# Reshaping a minibinder for a Pirellulaceae receiver domain

The target was a cyclic-phosphate processing Receiver domain-containing protein from Pirellulaceae, possibly a single domain of it.

Target sequence: MTSAPILLWLDDERDPQQERWQACFPIVNPAVVWVKTYDAFVEWVTDHGLPDAVGFDHDLGEAQSGFDAAKWLAGYCLAHRQPLPVWSIQSANPIGKANIIALLRSFEKATRTP

Starting binder: SPSSSSSSREEALAEALELAFDKFDQMSREFEGSGDLEAFEKALSKTEDELERALAEYLRARQ

Folding the sequences together gives this model.
Amino acid sequence: MTSAPILLWLDDERDPQQERWQACFPIVNPAVVWVKTYDAFVEWVTDHGLPDAVGFDHDLGEAQSGFDAAKWLAGYCLAHRQPLPVWSIQSANPIGKANIIALLRSFEKATRTP
Amino acid sequence: SPSSSSSSREEALAEALELAFDKFDQMSREFEGSGDLEAFEKALSKTEDELERALAEYLRARQ
């Protein structure tokens, strides 16, 4: 048995231990790392490398948002020549959700080998 | 340095890519409070195309 895949869960309020949010997980039975801020997200990836998956909220209750984290993550993947992890969006903000999806899908399209 | 022109071109493309991220980011923030999802999605499509193009050019140059 290998170690569980890692889900980096970026959300200032949605506790990933609650069953209703576990339905949003993009991978099965992950070890969840809960980070609540942009800075904590950046620090975790910088210290540990890419997780197996990321869950994004948009509204983090601070000046930086989940979109800023997604942008930073794309830049990290670009610099390290690594693909984006599996990702999902658990935000209820329709503009923020669409924005993160558009960014990450655009990045995937541009880095995909045909 | 013997590869300065190649490095200089890559640096110029990296700057263009950063501008595309900035435009993408600026547009998303401008619509953040509006709630007009249809107008946002229309504007977003153009910004996506620009970012994809800038990314492709940058990746090609740094090979």

The 63-residue binder lay with two helices against a mostly helical face of the target. From its first helix, Phe21 and Phe24 covered the target's Phe67, Lys71, Ala102 and Leu103. Its second helix ran from Phe40, beside the target's Ile95, to Arg62, beside the target's Leu78. All structures and outcomes here were computed, not measured.

## 1. Phe21→Ile/Phe31→Tyr

In the binder's first helix, Phe21 rested against the target's Lys71 and Leu103, while Phe31 grazed Ile95. In terms of predicted binding, this mutant was far superior to the starting design and became the running best.

Ile21 kept the old contacts and also reached the target's Phe107, whereas Tyr31 still only grazed Ile95. Elsewhere, binder Leu44 met target Ala98, and binder Glu32 no longer sat near the like-charged target Asp59. A better nonpolar fit at position 21 is plausible, but neither swap can be credited alone.

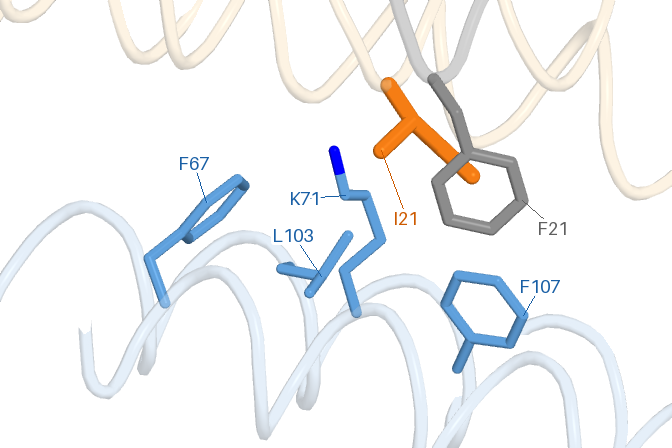
Phe21→Ile near target Phe67, Lys71, Leu103 and Phe107, with the old side chain gray, the new one orange and target residues blue. Each close-up shows one of several predicted models, with close polar atoms joined by dashes; the text counts only contacts that most of the models share.

## 2. Tyr58→Trp

Tyr58, late in the binder's second helix, leaned on the target's Leu78. For the tryptophan mutant, the interface was predicted to bind far worse than that of the running best.

No reliable bound arrangement emerged. The larger double ring may not fit beside Leu78.

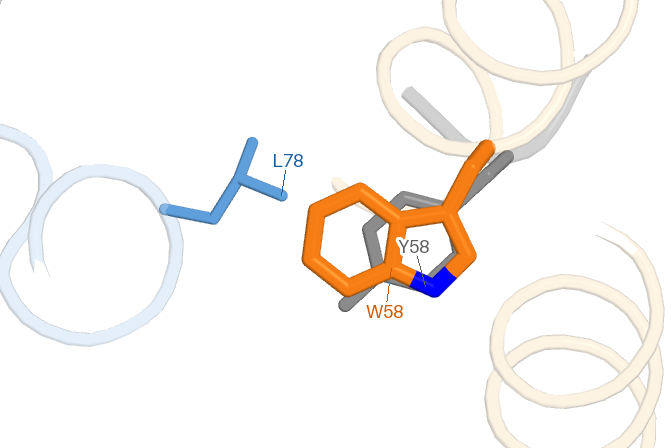
Tyr58→Trp beside target Leu78.

## 3. Glu48→Asn

Midway along the second helix, binder Glu48 touched the target's Ala102. The swap left predicted affinity about as it was, and it was not carried forward.

Asn48 gave up Ala102 and formed a hydrogen bond with the target's Ser106. The exchange was apparently even, which suggests that the negative charge here was dispensable.

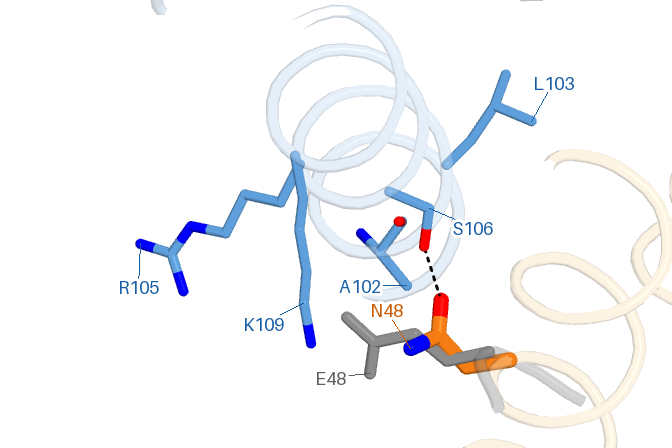
Glu48→Asn near target Ala102, Ser106 and Lys109.

## 4. Leu55→Arg

Leu55, also in the binder's second helix, nestled against the target's Ser106, Phe107 and Ala110. With arginine introduced, computed affinity fell far below that of the running best.

The complex could not be modelled with confidence. A long, charged side chain probably suits this largely nonpolar spot poorly, since burying a charge without a partner is costly.

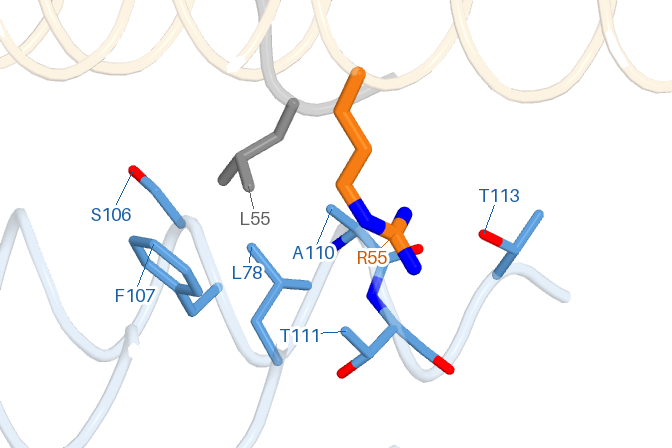
Leu55→Arg, laid onto the earlier design's pose, near target Ser106, Phe107 and Ala110.

## 5. Glu32→Ile

At the end of the first helix, binder Glu32 only brushed the target's Ile95. In terms of predicted binding, isoleucine made the binder far inferior to the running best.

Ile32 found no lasting partner, and binder Asp25 lost a salt bridge to target Lys71. These contacts do not readily explain so large a drop.

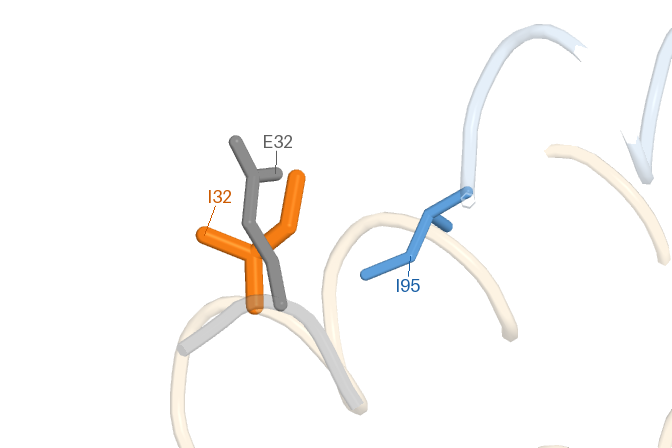
Glu32→Ile near target Ile95.

## 6. Leu55→Trp

This swap put a large aromatic ring where binder Leu55 met the target's Ser106, Phe107 and Ala110. The mutant's interface was expected to bind far worse than that of the running best.

Its placement on the target was uncertain. Tryptophan is hydrophobic, so the site probably selects for size and shape too.

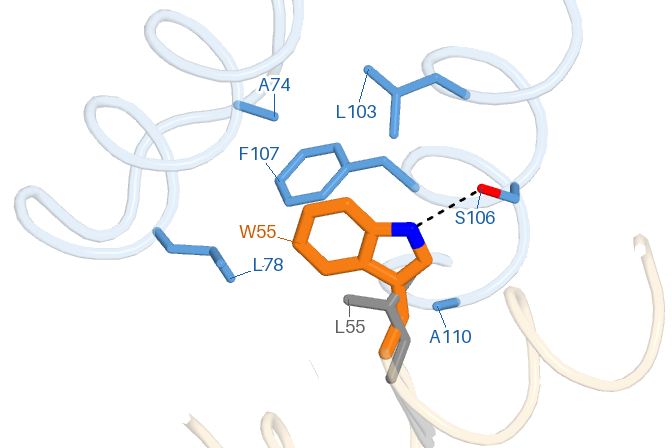
Leu55→Trp among target Leu78, Ser106, Phe107 and Ala110.

## 7. Phe24→Tyr/Leu59→Phe

Binder Phe24 lay against the target's Phe67, Asn99 and Ala102, and binder Leu59 against Ala110. Together, the swaps sharply weakened predicted affinity relative to the running best.

No dependable complex resulted. The hydroxyl at position 24 might be awkward to bury, or the ring at 59 too bulky; this pair could not distinguish the two.

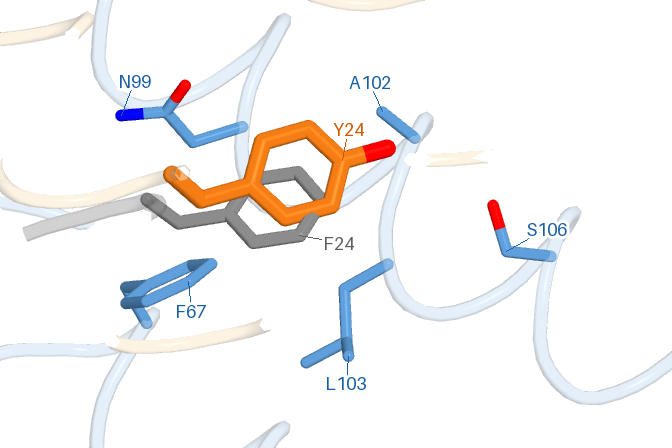
Phe24→Tyr near target Phe67, Asn99, Ala102 and Leu103.

## 8. Phe24→Leu/Phe40→Leu

Leucines replaced two binder rings: Phe24, by the target's Phe67, Asn99 and Ala102, and Phe40, by Ile95 and Ala98. With both introduced, modelled affinity dropped far below that of the running best.

The binder had no well-defined position on the target. Smaller side chains may have left gaps at either site or both.

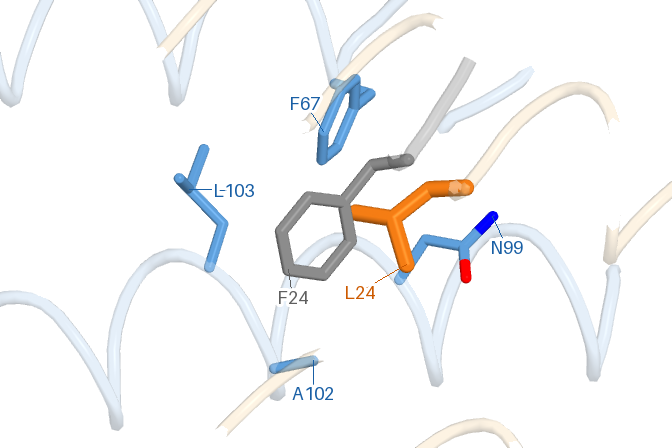
Phe24→Leu near target Phe67, Asn99, Ala102 and Leu103.

## 9. Ser28→Lys/Glu52→Ala

Binder Ser28 lightly touched the target's Ile95 and Asn99, while binder Glu52 contacted Ser106 and formed a salt bridge with Lys109. In predicted binding, the mutant was far inferior to the running best.

No trustworthy binding geometry was found. Alanine cannot form the salt bridge, and lysine may crowd the space that serine occupied, so either swap could be responsible.

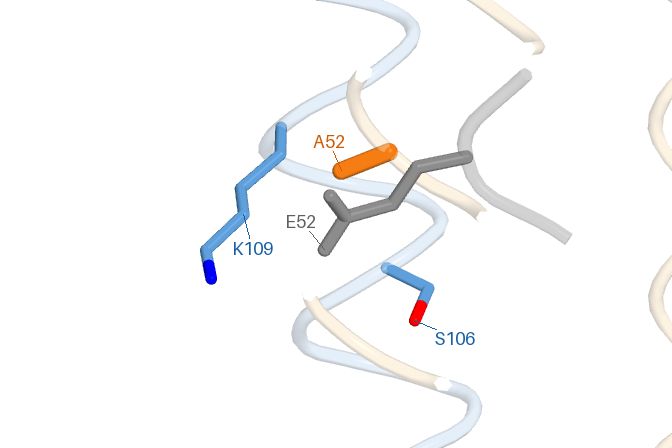
Glu52→Ala beside target Ser106 and Lys109.

## 10. Phe24→Ile/Arg62→Ala

Binder Phe24 covered the target's Phe67, Asn99 and Ala102. Binder Arg62 touched Leu78 and hydrogen-bonded to its backbone, while lying against the like-charged Arg81. This mutant's interface was computed to bind far worse than that of the running best.

Its bound position was unresolved. Any relief from charge repulsion was presumably outweighed by losing the ring, the arginine's contacts, or both.

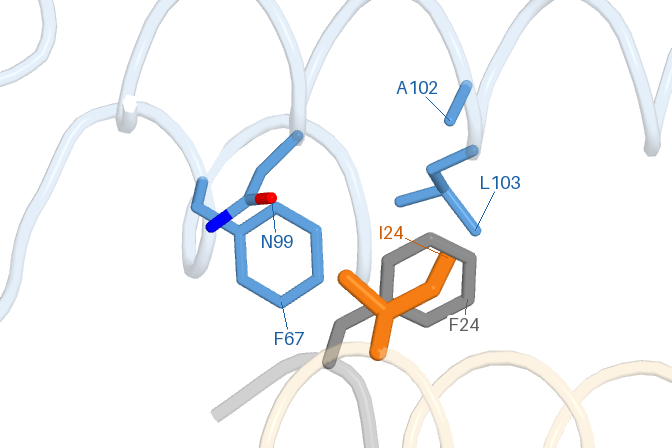
Phe24→Ile near target Phe67, Asn99, Ala102 and Leu103.

## 11. Phe24→Asp/Glu48→Tyr

Binder Phe24 and Glu48 both touched the target's Ala102, with Phe24 also reaching Phe67 and Asn99. The swaps greatly weakened predicted affinity compared with the running best.

The modelling gave no convincing complex. A short, charged aspartate is a poor substitute for a nonpolar ring, although Tyr48 may also have contributed.

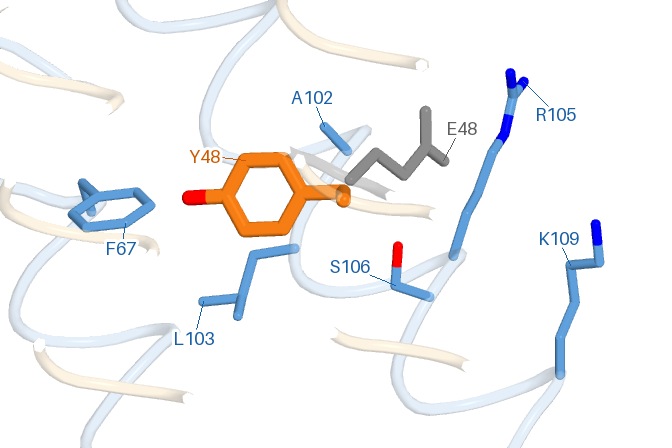
Glu48→Tyr near target Ala102, Ser106 and Lys109.

## 12. Phe40→Trp

Early in the second helix, binder Phe40 sat against the target's Ile95 and Ala98. With tryptophan introduced, predicted affinity held roughly steady, and the running best was retained.

Trp40 kept the same partners. Binder Tyr31 settled onto Ile95, but binder Asp25 and Leu44 lost touch with the target's Phe67 and Ala98, respectively. The site apparently had room for a larger ring without rewarding bulk itself.

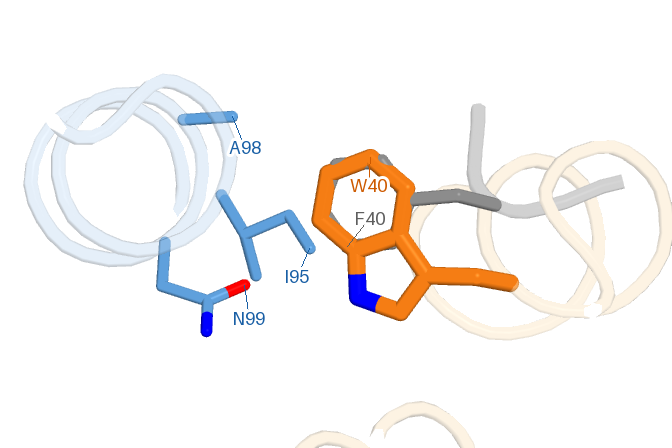
Phe40→Trp near target Ile95, Ala98 and Asn99.

## 13. Leu55→Val

This swap shortened binder Leu55, which contacted the target's Ser106, Phe107 and Ala110. In terms of expected binding, valine made the binder far inferior to the running best.

Val55 kept Phe107 and Ala110 but missed Ser106. Binder Glu52 slid from Ser106 toward Lys109 and Ala110, losing its salt bridge. Binder Leu59 left Ala110, while binder Leu37 met target Pro94. Valine probably underfilled the site and let the helix shift. With arginine and tryptophan also faring poorly, the spot seemed closely matched to leucine.

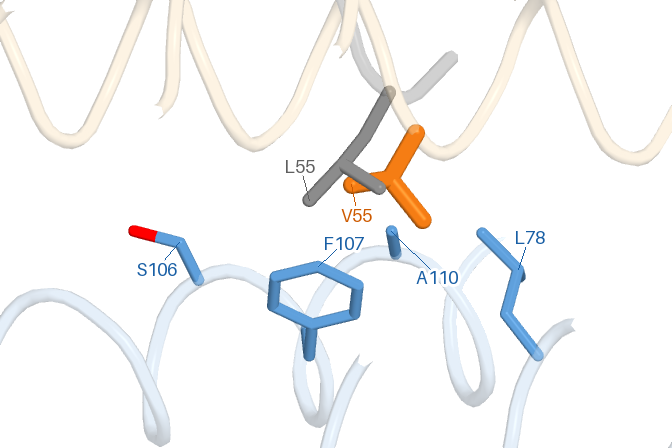
Leu55→Val near target Ser106, Phe107 and Ala110.

## 14. Leu55→Met/Tyr58→Pro

Binder Leu55 lay against the target's Ser106, Phe107 and Ala110, and binder Tyr58 against Leu78. The mutant's interface was predicted to bind far worse than that of the running best.

No credible bound structure emerged. Proline lacks the backbone hydrogen-bond donor that a helix relies on and may have distorted this one, so methionine could not be judged separately.

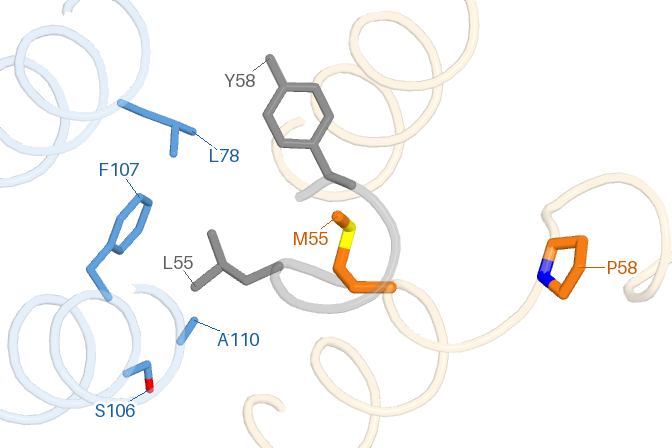
Leu55→Met/Tyr58→Pro, laid onto the earlier design's pose, near target Leu78, Ser106, Phe107 and Ala110.

## 15. Ile21→Leu

Binder Ile21 touched the target's Lys71, Leu103 and Phe107. Swapping it for its isomer weakened predicted affinity, so the running best stood.

Leu21 kept only Lys71. Isoleucine branches closer to the backbone, and that shape apparently let it reach Phe107, which neither leucine nor the original phenylalanine did.

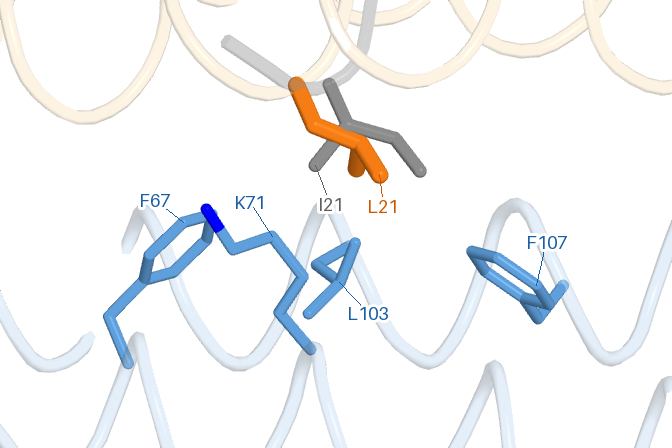
Ile21→Leu near target Lys71, Leu103 and Phe107.

## 16. Phe40→Tyr

This swap added a hydroxyl to binder Phe40, whose ring rested on the target's Ile95 and Ala98. With tyrosine introduced, predicted affinity rose, and the mutant became the running best.

Tyr40 kept those contacts and added hydrogen bonds to the target's Asn99 and the backbone of Ile95. Binder Tyr31 also settled onto Ile95. Binder Asp25 lost its Phe67 contact and Lys71 salt bridge, and binder Leu44 left Ala98. Tryptophan had caused similar shifts without a gain, so the new hydrogen bonds were the likely advantage.

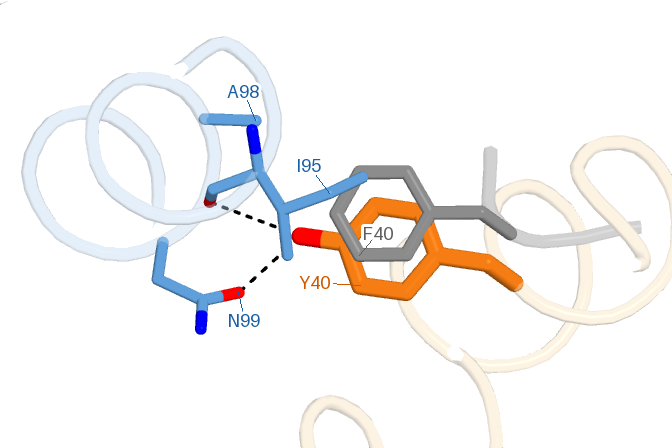
Phe40→Tyr near target Ile95, Ala98 and Asn99.

## The resulting design

The best design overall carried Phe21→Ile/Phe31→Tyr/Phe40→Tyr. It was predicted to bind far better than the starting design, with a confidently modelled interface.

Final binder: SPSSSSSSREEALAEALELAIDKFDQMSREYEGSGDLEAYEKALSKTEDELERALAEYLRARQ

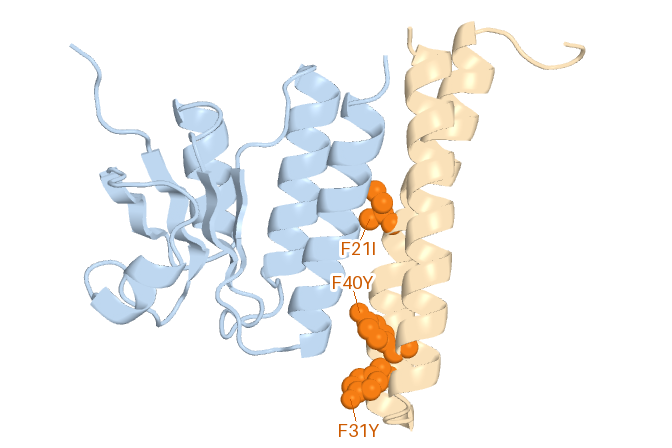
The whole final complex, with the target pale blue, the binder pale orange and the side chains that differ from the start as orange spheres.

## What this target wants from a binder

The predictions favor closely fitted nonpolar side chains along the target's helical face: isoleucine at binder position 21, reaching Leu103 and Phe107, and leucine at 55, against Ser106, Phe107 and Ala110. Phenylalanine at 24, over Phe67, Ala102 and Leu103, also looks worth keeping, although it was only ever replaced alongside another swap.

At binder position 40, they favor tyrosine, whose ring covers the target's Ile95 and Ala98 while its hydroxyl finds polar partners. The modelled interface also used binder Tyr31 against Ile95, Ser28 with Asn99, Glu52 with Lys109, Leu59 against Ala110 and Arg62 with the Leu78 backbone, though none was tested alone. Position 48 tolerated either glutamate or asparagine.

The predictions disfavor charged, bulkier or shorter side chains at binder position 55, leucine at 21, isoleucine at 32 and tryptophan at 58. Proline within a contacting helix is probably best avoided too.